Mutations in an antibody Fv modelled against a putative pterin-4-alpha-carbinolamine dehydratase

The target is a putative pterin-4-alpha-carbinolamine dehydratase from Cyanobacteriota. The site spans one face of a helix, a short loop and the neighbouring strands, and mixes apolar patches with charged side chains. All structures here are computed, and so is every judgement that a mutation strengthens, weakens or maintains binding.

Target sequence: MSNSQTSNSQLSEAELKKALGELSGWSIEAGKLHRQYQFKSFVEAFGFMSSLALVAESMGHHPEWFNVYNRVTIDLTTHDAGGITAKDVELARKANQLAK

Starting Fv: VH: EVQLQQSGAELVKPGASVKLSCTASGFKFTLFNIHWVKQRPEQGLEWIGRILPLLDETRYDPKFQGKATITADTSSNSAYLQVSSLTSEDTAVYYCARGTKALRSMDYWGQGTSVTVSS VL: DIQMTQTTSSLSASLGDRVTISCRASQDIFVDLNWYQQKPDGTVKLLIYYASRLESGVPSRFSGSGSGTDYSLTISNLEQEDVATYFCQQYYSDPLTFGGGTKLEIK

Numbering is sequential along each chain and follows no antibody scheme. In the starting model, heavy-chain CDR-H1 and CDR-H2 cover the target's helix and its I28 to G31 segment, while the light chain meets target F66, V68 and R71. Each round mutates the best design so far, called the incumbent.

1. Heavy-chain E57G and T100I and light-chain F30V replace residues that only graze target S27, A30 and R71, respectively. In silico, these mutations should not alter affinity, and they are not kept. Heavy-chain I100 now rests on target A30, and light-chain V30 on target V68 and R71, but this added packing brings no net predicted benefit.

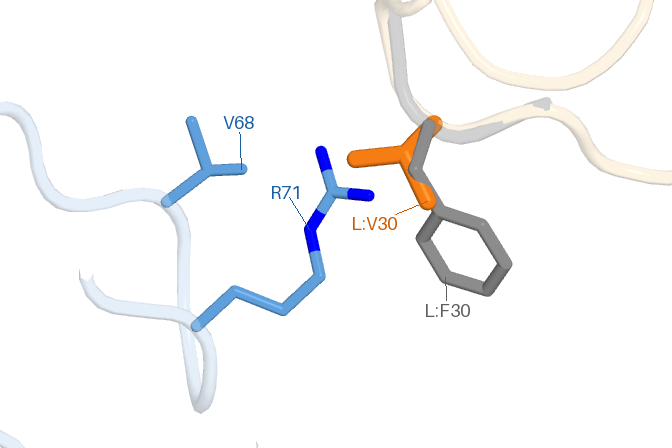
Light-chain F30V beside target V68 and R71, with the old side chain in gray, the new one in orange and target residues in blue. Each close-up shows one of several predicted models, with close polar atoms joined by dashes; the text goes by what most predictions agree on, which may be fewer bonds.

2. Heavy-chain F32L and L55Q and light-chain Y50F alter residues that lie against target A30 and G31, L20, and F66, respectively. Predicted binding versus the incumbent: far weaker. The variant cannot be placed reliably on the target, so its contacts are unknown. Disturbing several apolar contacts together may be the cause.

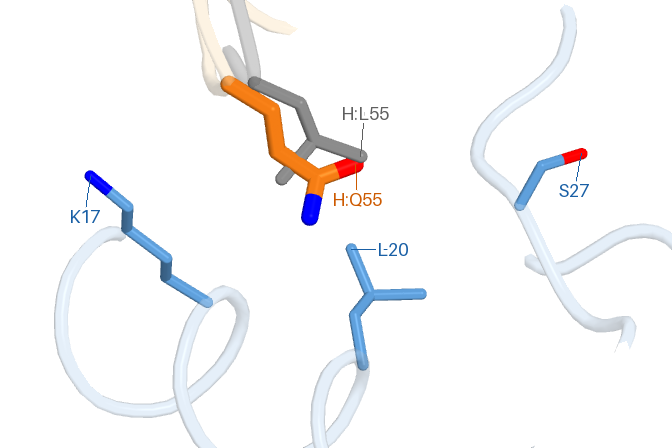
Heavy-chain L55Q with target K17, L20 and S27.

3. The heavy chain receives T30R, L31K and L103Y. Its T30 hydrogen-bonds to target E13, its L31 touches target I28 and G31 and forms a backbone hydrogen bond with the latter, and its L103 brushes target E29. Assessed against the target, the variant shows a large predicted loss in affinity. No dependable binding pose emerges. A charged lysine plausibly suits the apolar surface of target I28 poorly, although its effect is not isolated.

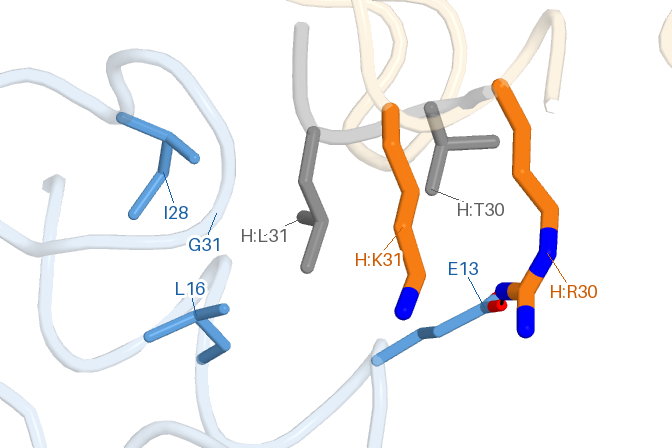
Heavy-chain L31K and T30R with target E13, L16, I28 and G31.

4. Heavy-chain F32V, L52R and G99N change residues that respectively cover target A30 and G31, rest on I28 and skim A30. Following these mutations, the Fv is expected to bind far less tightly. Its position on the target is uncertain. Reduced coverage of the loop and a new charge beside target I28 are both possible causes.

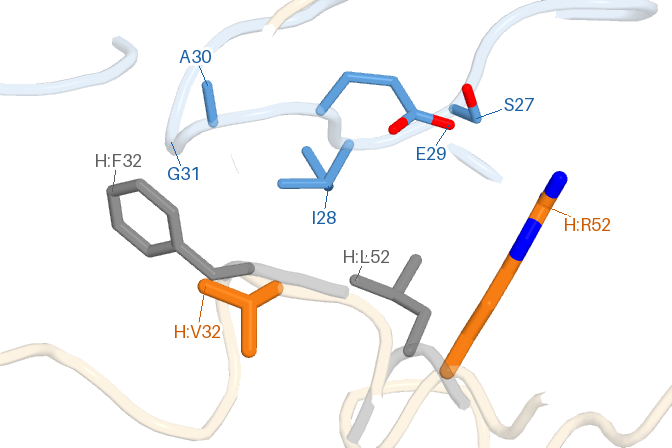
Heavy-chain L52R and F32V with target S27 through G31.

5. Heavy-chain L52F enlarges a residue lying on target I28, and light-chain R53L replaces one without a persistent target contact. The variant is predicted to engage the target less strongly than the incumbent. In the heavy chain, F52 still meets target I28, L31 takes over from L54 against target L16, and N33 gains a hydrogen bond to target E29. The ring appears to shift its neighbours, but these contacts do not clearly explain the loss.

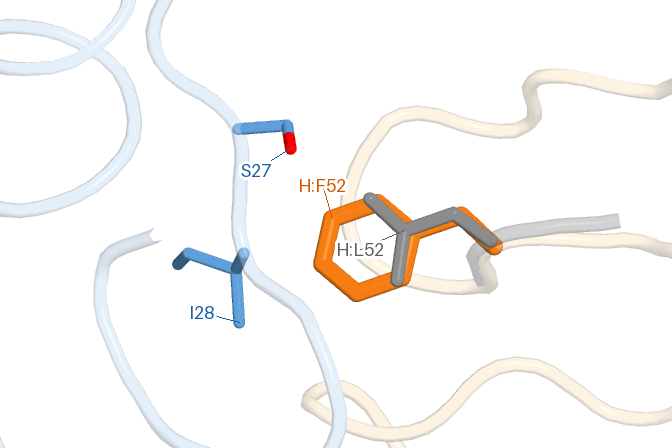
Heavy-chain L52F with target S27 and I28.

6. Heavy-chain L31W replaces the leucine on target I28 and G31, while heavy-chain E57H and K101R alter marginal contacts, the first with target S27 and the second with A30 and D75. When these enter the incumbent, predicted binding declines sharply. The model offers no trustworthy pose. Tryptophan may be too bulky where the two backbones approach closely enough to hydrogen-bond, though the other mutations could contribute.

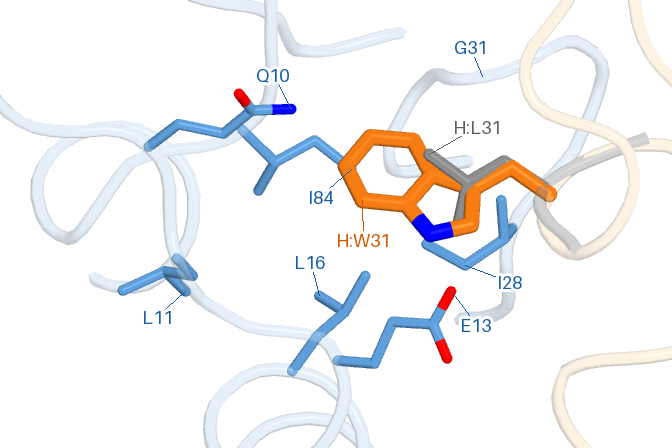
Heavy-chain L31W among target residues including E13, L16, I28 and G31.

7. Heavy-chain N33H changes a residue that grazes target I28, and light-chain L96W one with no lasting contact. In silico, the pair should leave affinity about the same, so the starting design remains the incumbent. Heavy-chain H33 lightly touches target I28 and E29, and light-chain W96 forms no stable contact, consistent with little effect.

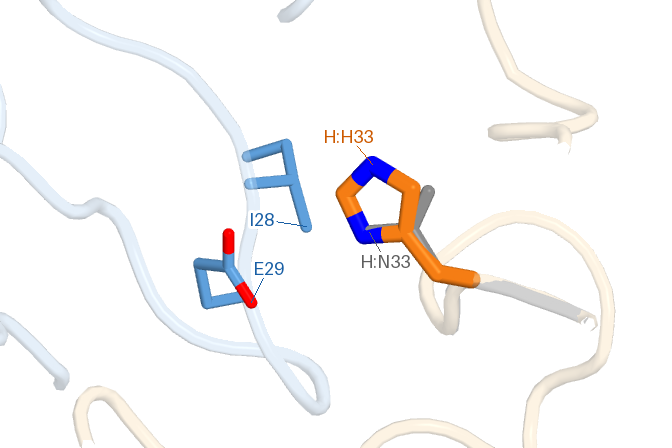
Heavy-chain N33H with target I28 and E29.

8. Heavy-chain L103E accompanies light-chain R53A and Y92H. The leucine brushes target E29, the arginine has no regular partner, and the tyrosine lies against target R71. Computed affinity versus the incumbent: equivalent, and the mutations are dropped. Heavy-chain E103 remains peripheral and light-chain H92 only skims target R71, suggesting that the tyrosine's packing is dispensable here.

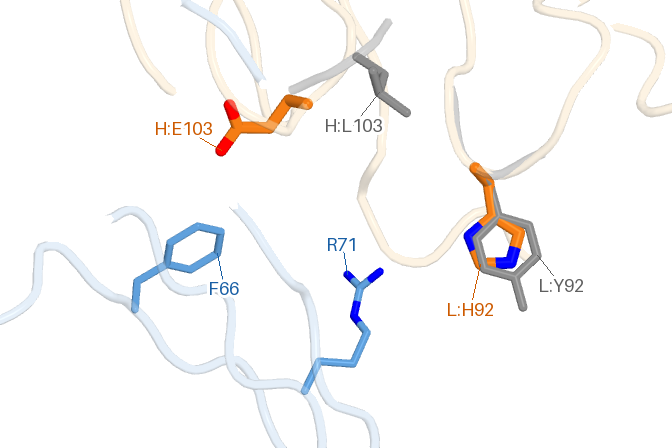
Heavy-chain L103E and light-chain Y92H with target F66 and R71, the old binder superposed on the new pose.

9. Heavy-chain F32L and L55Y and light-chain Y50F replace the side chains on target A30 and G31, L20, and F66, respectively. Evaluated against the target, this variant shows a large computed loss in affinity. No reliable contacts can be assigned. It differs from round 2 only at heavy-chain position 55, so either the shared mutations are harmful or neither glutamine nor tyrosine can stand in for that leucine, or both.

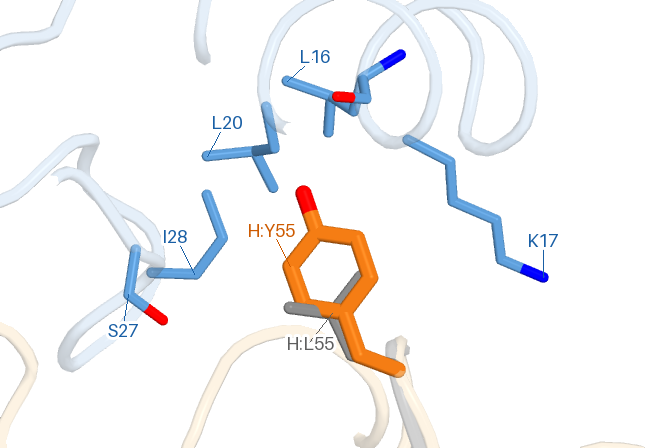
Heavy-chain L55Y with target L16, K17, L20, S27 and I28, the variant superposed on the earlier design's pose.

10. Heavy-chain F29I and light-chain R53L both affect residues without sustained target contact. With these mutations, the Fv is expected to bind about as tightly as the incumbent, which stays. Neither new side chain engages the target. Heavy-chain K28 loses its hydrogen bonds to target Q10 and the G82 backbone, so these probably contribute little. The tolerance of light-chain R53L also points to heavy-chain L52F as the likelier liability in round 5.

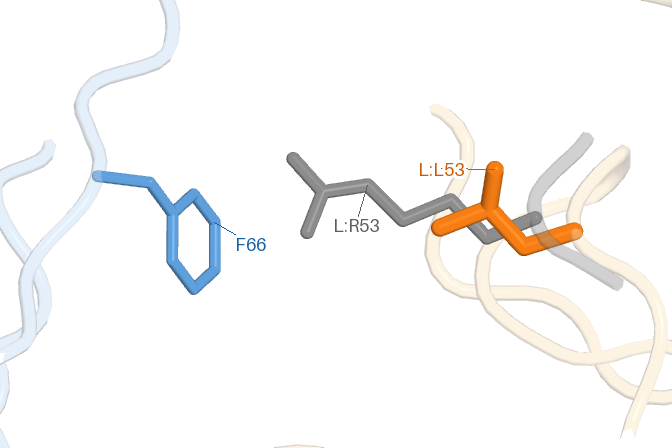
Light-chain R53L with target F66.

11. Heavy-chain R104N and light-chain Y91F alter CDR3 residues that have no steady partner on the target. The variant is modelled to engage the target more strongly, and becomes the incumbent. Heavy-chain N104 just reaches target E29, while light-chain F91 makes no lasting contact. Direct contacts do not explain the gain; removing a charge and a hydroxyl may change how the loops settle.

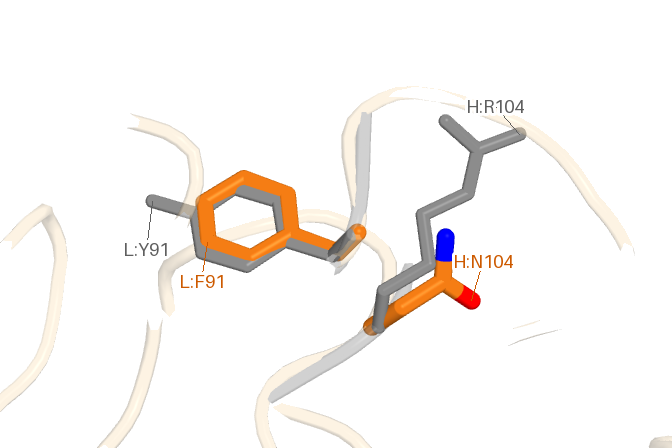
Heavy-chain R104N and light-chain Y91F, with no target residue near enough to draw.

12. Heavy-chain L52F is combined with light-chain R53L and P95D. In the new incumbent, the leucine rests on target I28, the arginine now rests on target F66, and the proline has no stable contact. On introducing these mutations, modelled binding falls steeply. Heavy-chain F52 keeps target I28, with the same neighbouring shifts as in round 5, and light-chain L53 loses target F66. That loss may matter, as may replacing a proline that probably shapes CDR-L3.

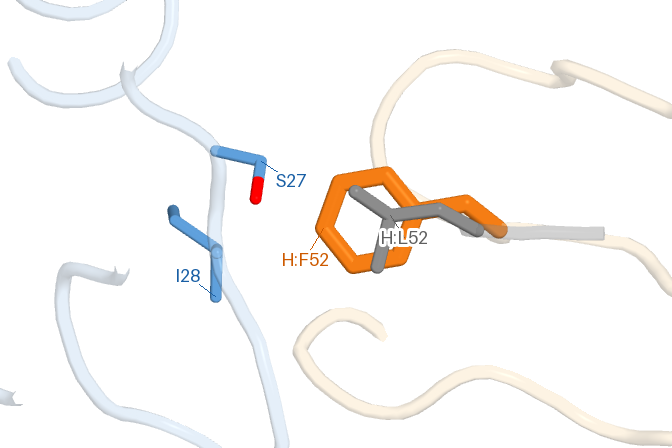
Heavy-chain L52F beside target S27 and I28.

13. Heavy-chain L52F, G99L and M106R replace, in order, a residue on target I28, one grazing target A30 and one without persistent contact. In silico, the set should raise affinity greatly, and all three are carried forward. In the heavy chain, F52 stays on target I28, L99 brushes target E29 and R106 has no regular partner. Heavy-chain T100 gains a hydrogen bond to target E29 and packing against A30, and heavy-chain L55 reaches target K17. Heavy-chain K28 loses its bond to target G82, and heavy-chain L103 its packing against target E29. Since L52F featured in two weaker variants, its new companions may be reseating CDR-H3, but no single mutation can be credited.

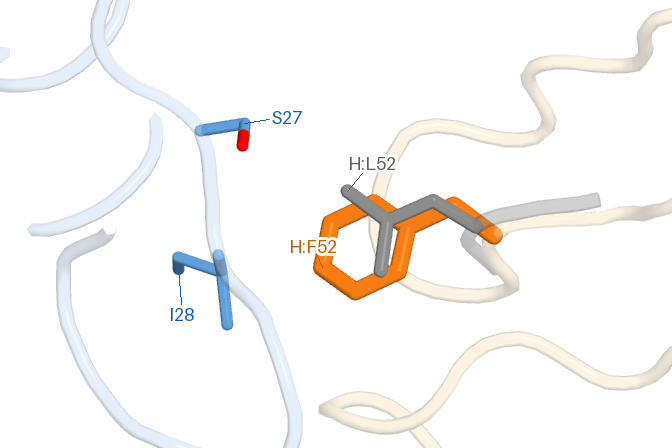
Heavy-chain L52F shown against target S27 and I28.

14. Heavy-chain F32Y and L54Q and light-chain Y50F alter contacts with target A30, E13 and K17, and F66, respectively. Expected binding relative to the incumbent: much weaker. Both rings keep their partners, but heavy-chain Q54 loses target K17, heavy-chain L31 no longer packs against target I28 and G31, and heavy-chain K28 loses target Q10. New hydrogen bonds, from heavy-chain N33 to the target I28 backbone and heavy-chain N104 to target E64, apparently cannot offset the lost apolar packing.

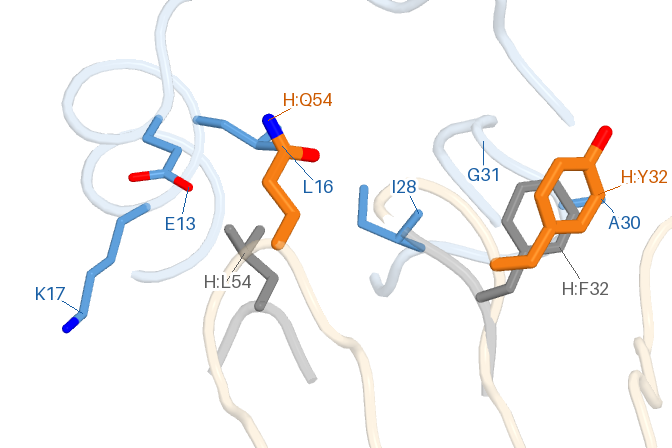
Heavy-chain L54Q and F32Y with target E13, L16, K17, I28, A30 and G31.

15. Heavy-chain N33H and light-chain L96W return, with the asparagine now skimming target I28 and E29 and the leucine still lacking stable contact. Judged against the target, the variant shows a predicted gain in affinity and becomes the incumbent. Heavy-chain H33 makes the same faint contacts and light-chain W96 no lasting one, so their contacts leave the gain unexplained. The pair was neutral in round 7, and perhaps these larger rings now support the altered CDR-H3.

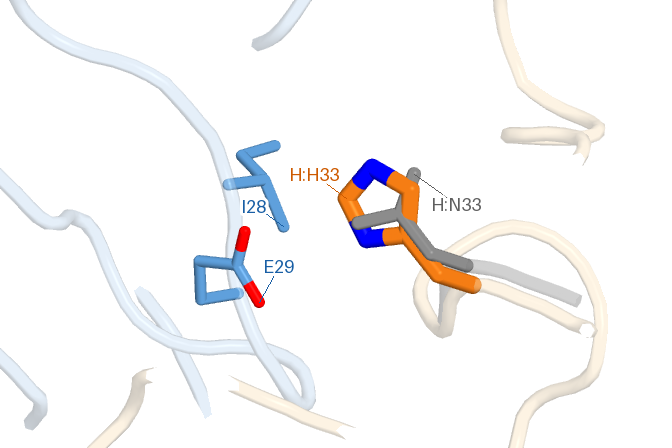
Heavy-chain N33H beside target I28 and E29.

16. The heavy chain receives L31F, F32I and L103M. Its L31 lies on target L16, I28 and G31, and its F32 on target A30. Its L103 now sits against target E64, W65, F66 and D75, with backbone hydrogen bonds to target K32 and D75. After these mutations, the Fv is predicted to bind less tightly. Heavy-chain M103 adds target T73 and I74, and heavy-chain I32 keeps A30. Heavy-chain F31 retains its backbone bond but packs against target E13 and L16, away from I28. Heavy-chain T30 loses its bond to target E13, and light-chain V31 loses target V68. The larger residue at heavy-chain position 31 may displace CDR-H1.

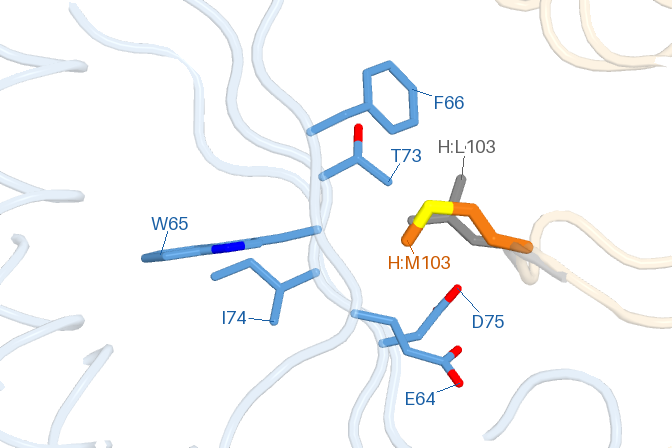
Heavy-chain L103M with target E64, W65, F66, T73, I74 and D75.

17. Heavy-chain A102E and S105K and light-chain Y50F replace residues that respectively rest on target E29, graze A30 and K32, and meet F66. When they are introduced into the incumbent, computed binding declines. Heavy-chain E102 forms a salt bridge with target K32 but lies near target E64 and D75, and heavy-chain K105 finds no steady partner. Heavy-chain L103 loses its backbone bond to target K32, and light-chain V31 loses target V68. Repulsion between acids plausibly outweighs both the salt bridge and a new hydrogen bond from heavy-chain N104 to target E64.

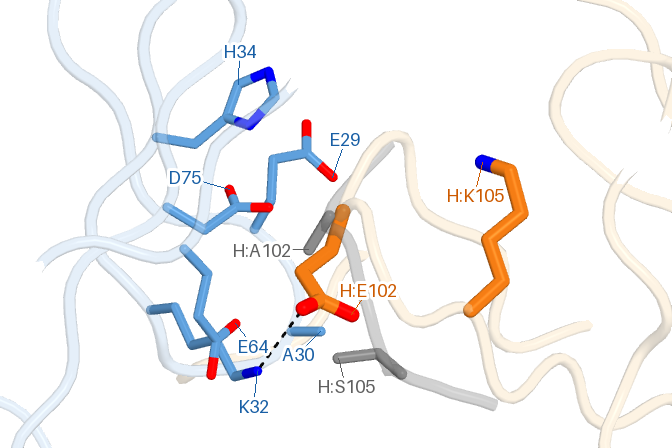
Heavy-chain A102E and S105K with target E29, A30, K32, H34, E64 and D75.

The best design overall is that of round 15, predicted to bind far better than the start. It carries heavy-chain N33H, L52F, G99L, R104N and M106R and light-chain Y91F and L96W.

Final Fv: VH: EVQLQQSGAELVKPGASVKLSCTASGFKFTLFHIHWVKQRPEQGLEWIGRIFPLLDETRYDPKFQGKATITADTSSNSAYLQVSSLTSEDTAVYYCARLTKALNSRDYWGQGTSVTVSS VL: DIQMTQTTSSLSASLGDRVTISCRASQDIFVDLNWYQQKPDGTVKLLIYYASRLESGVPSRFSGSGSGTDYSLTISNLEQEDVATYFCQQFYSDPWTFGGGTKLEIK

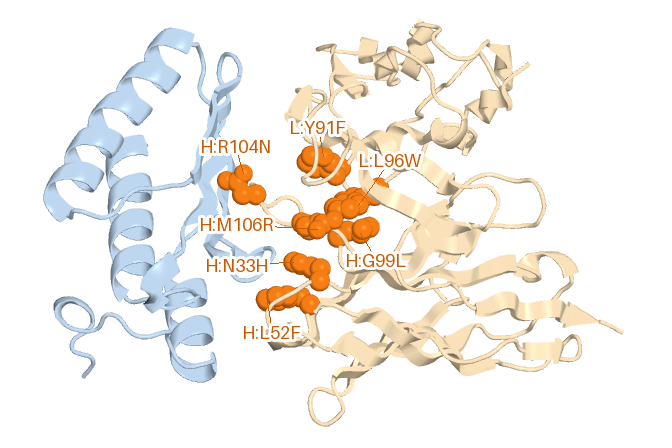
The whole final complex, with the target in pale blue, the binder in pale orange and side chains that differ from the start as orange spheres.

Against this target, the predictions favor apolar coverage of the helix and loop: heavy-chain L31 on target L16, I28 and G31, heavy-chain F32 on target A30, and heavy-chain L54 and L55 along target K17. A small hydrogen-bonding residue, heavy-chain T30, meets target E13. Phenylalanine at heavy-chain position 52 covers target I28, but is favored only alongside heavy-chain G99L and M106R.

In CDR-H3, the favored model has heavy-chain T100 and the K101 backbone hydrogen-bonding to target E29, a small neutral residue at heavy-chain position 102, and heavy-chain L103 on the strands, its backbone bonded to target K32 and D75. The light chain supplies Y50 and R53 against target F66, a small apolar V31 against target V68, and an acidic D32, flanked by F30 and Y92, against target R71.

The predictions disfavor variants with charge or extra bulk at heavy-chain position 31, an acid at heavy-chain position 102, more polar residues in place of the CDR-H2 leucines, or replacements of heavy-chain F32 or light-chain Y50, although none of these was tested alone. Added contacts do not by themselves raise predicted affinity. Most retained mutations scarcely touch the target, so supporting positions merit testing, and retesting once nearby loops have changed.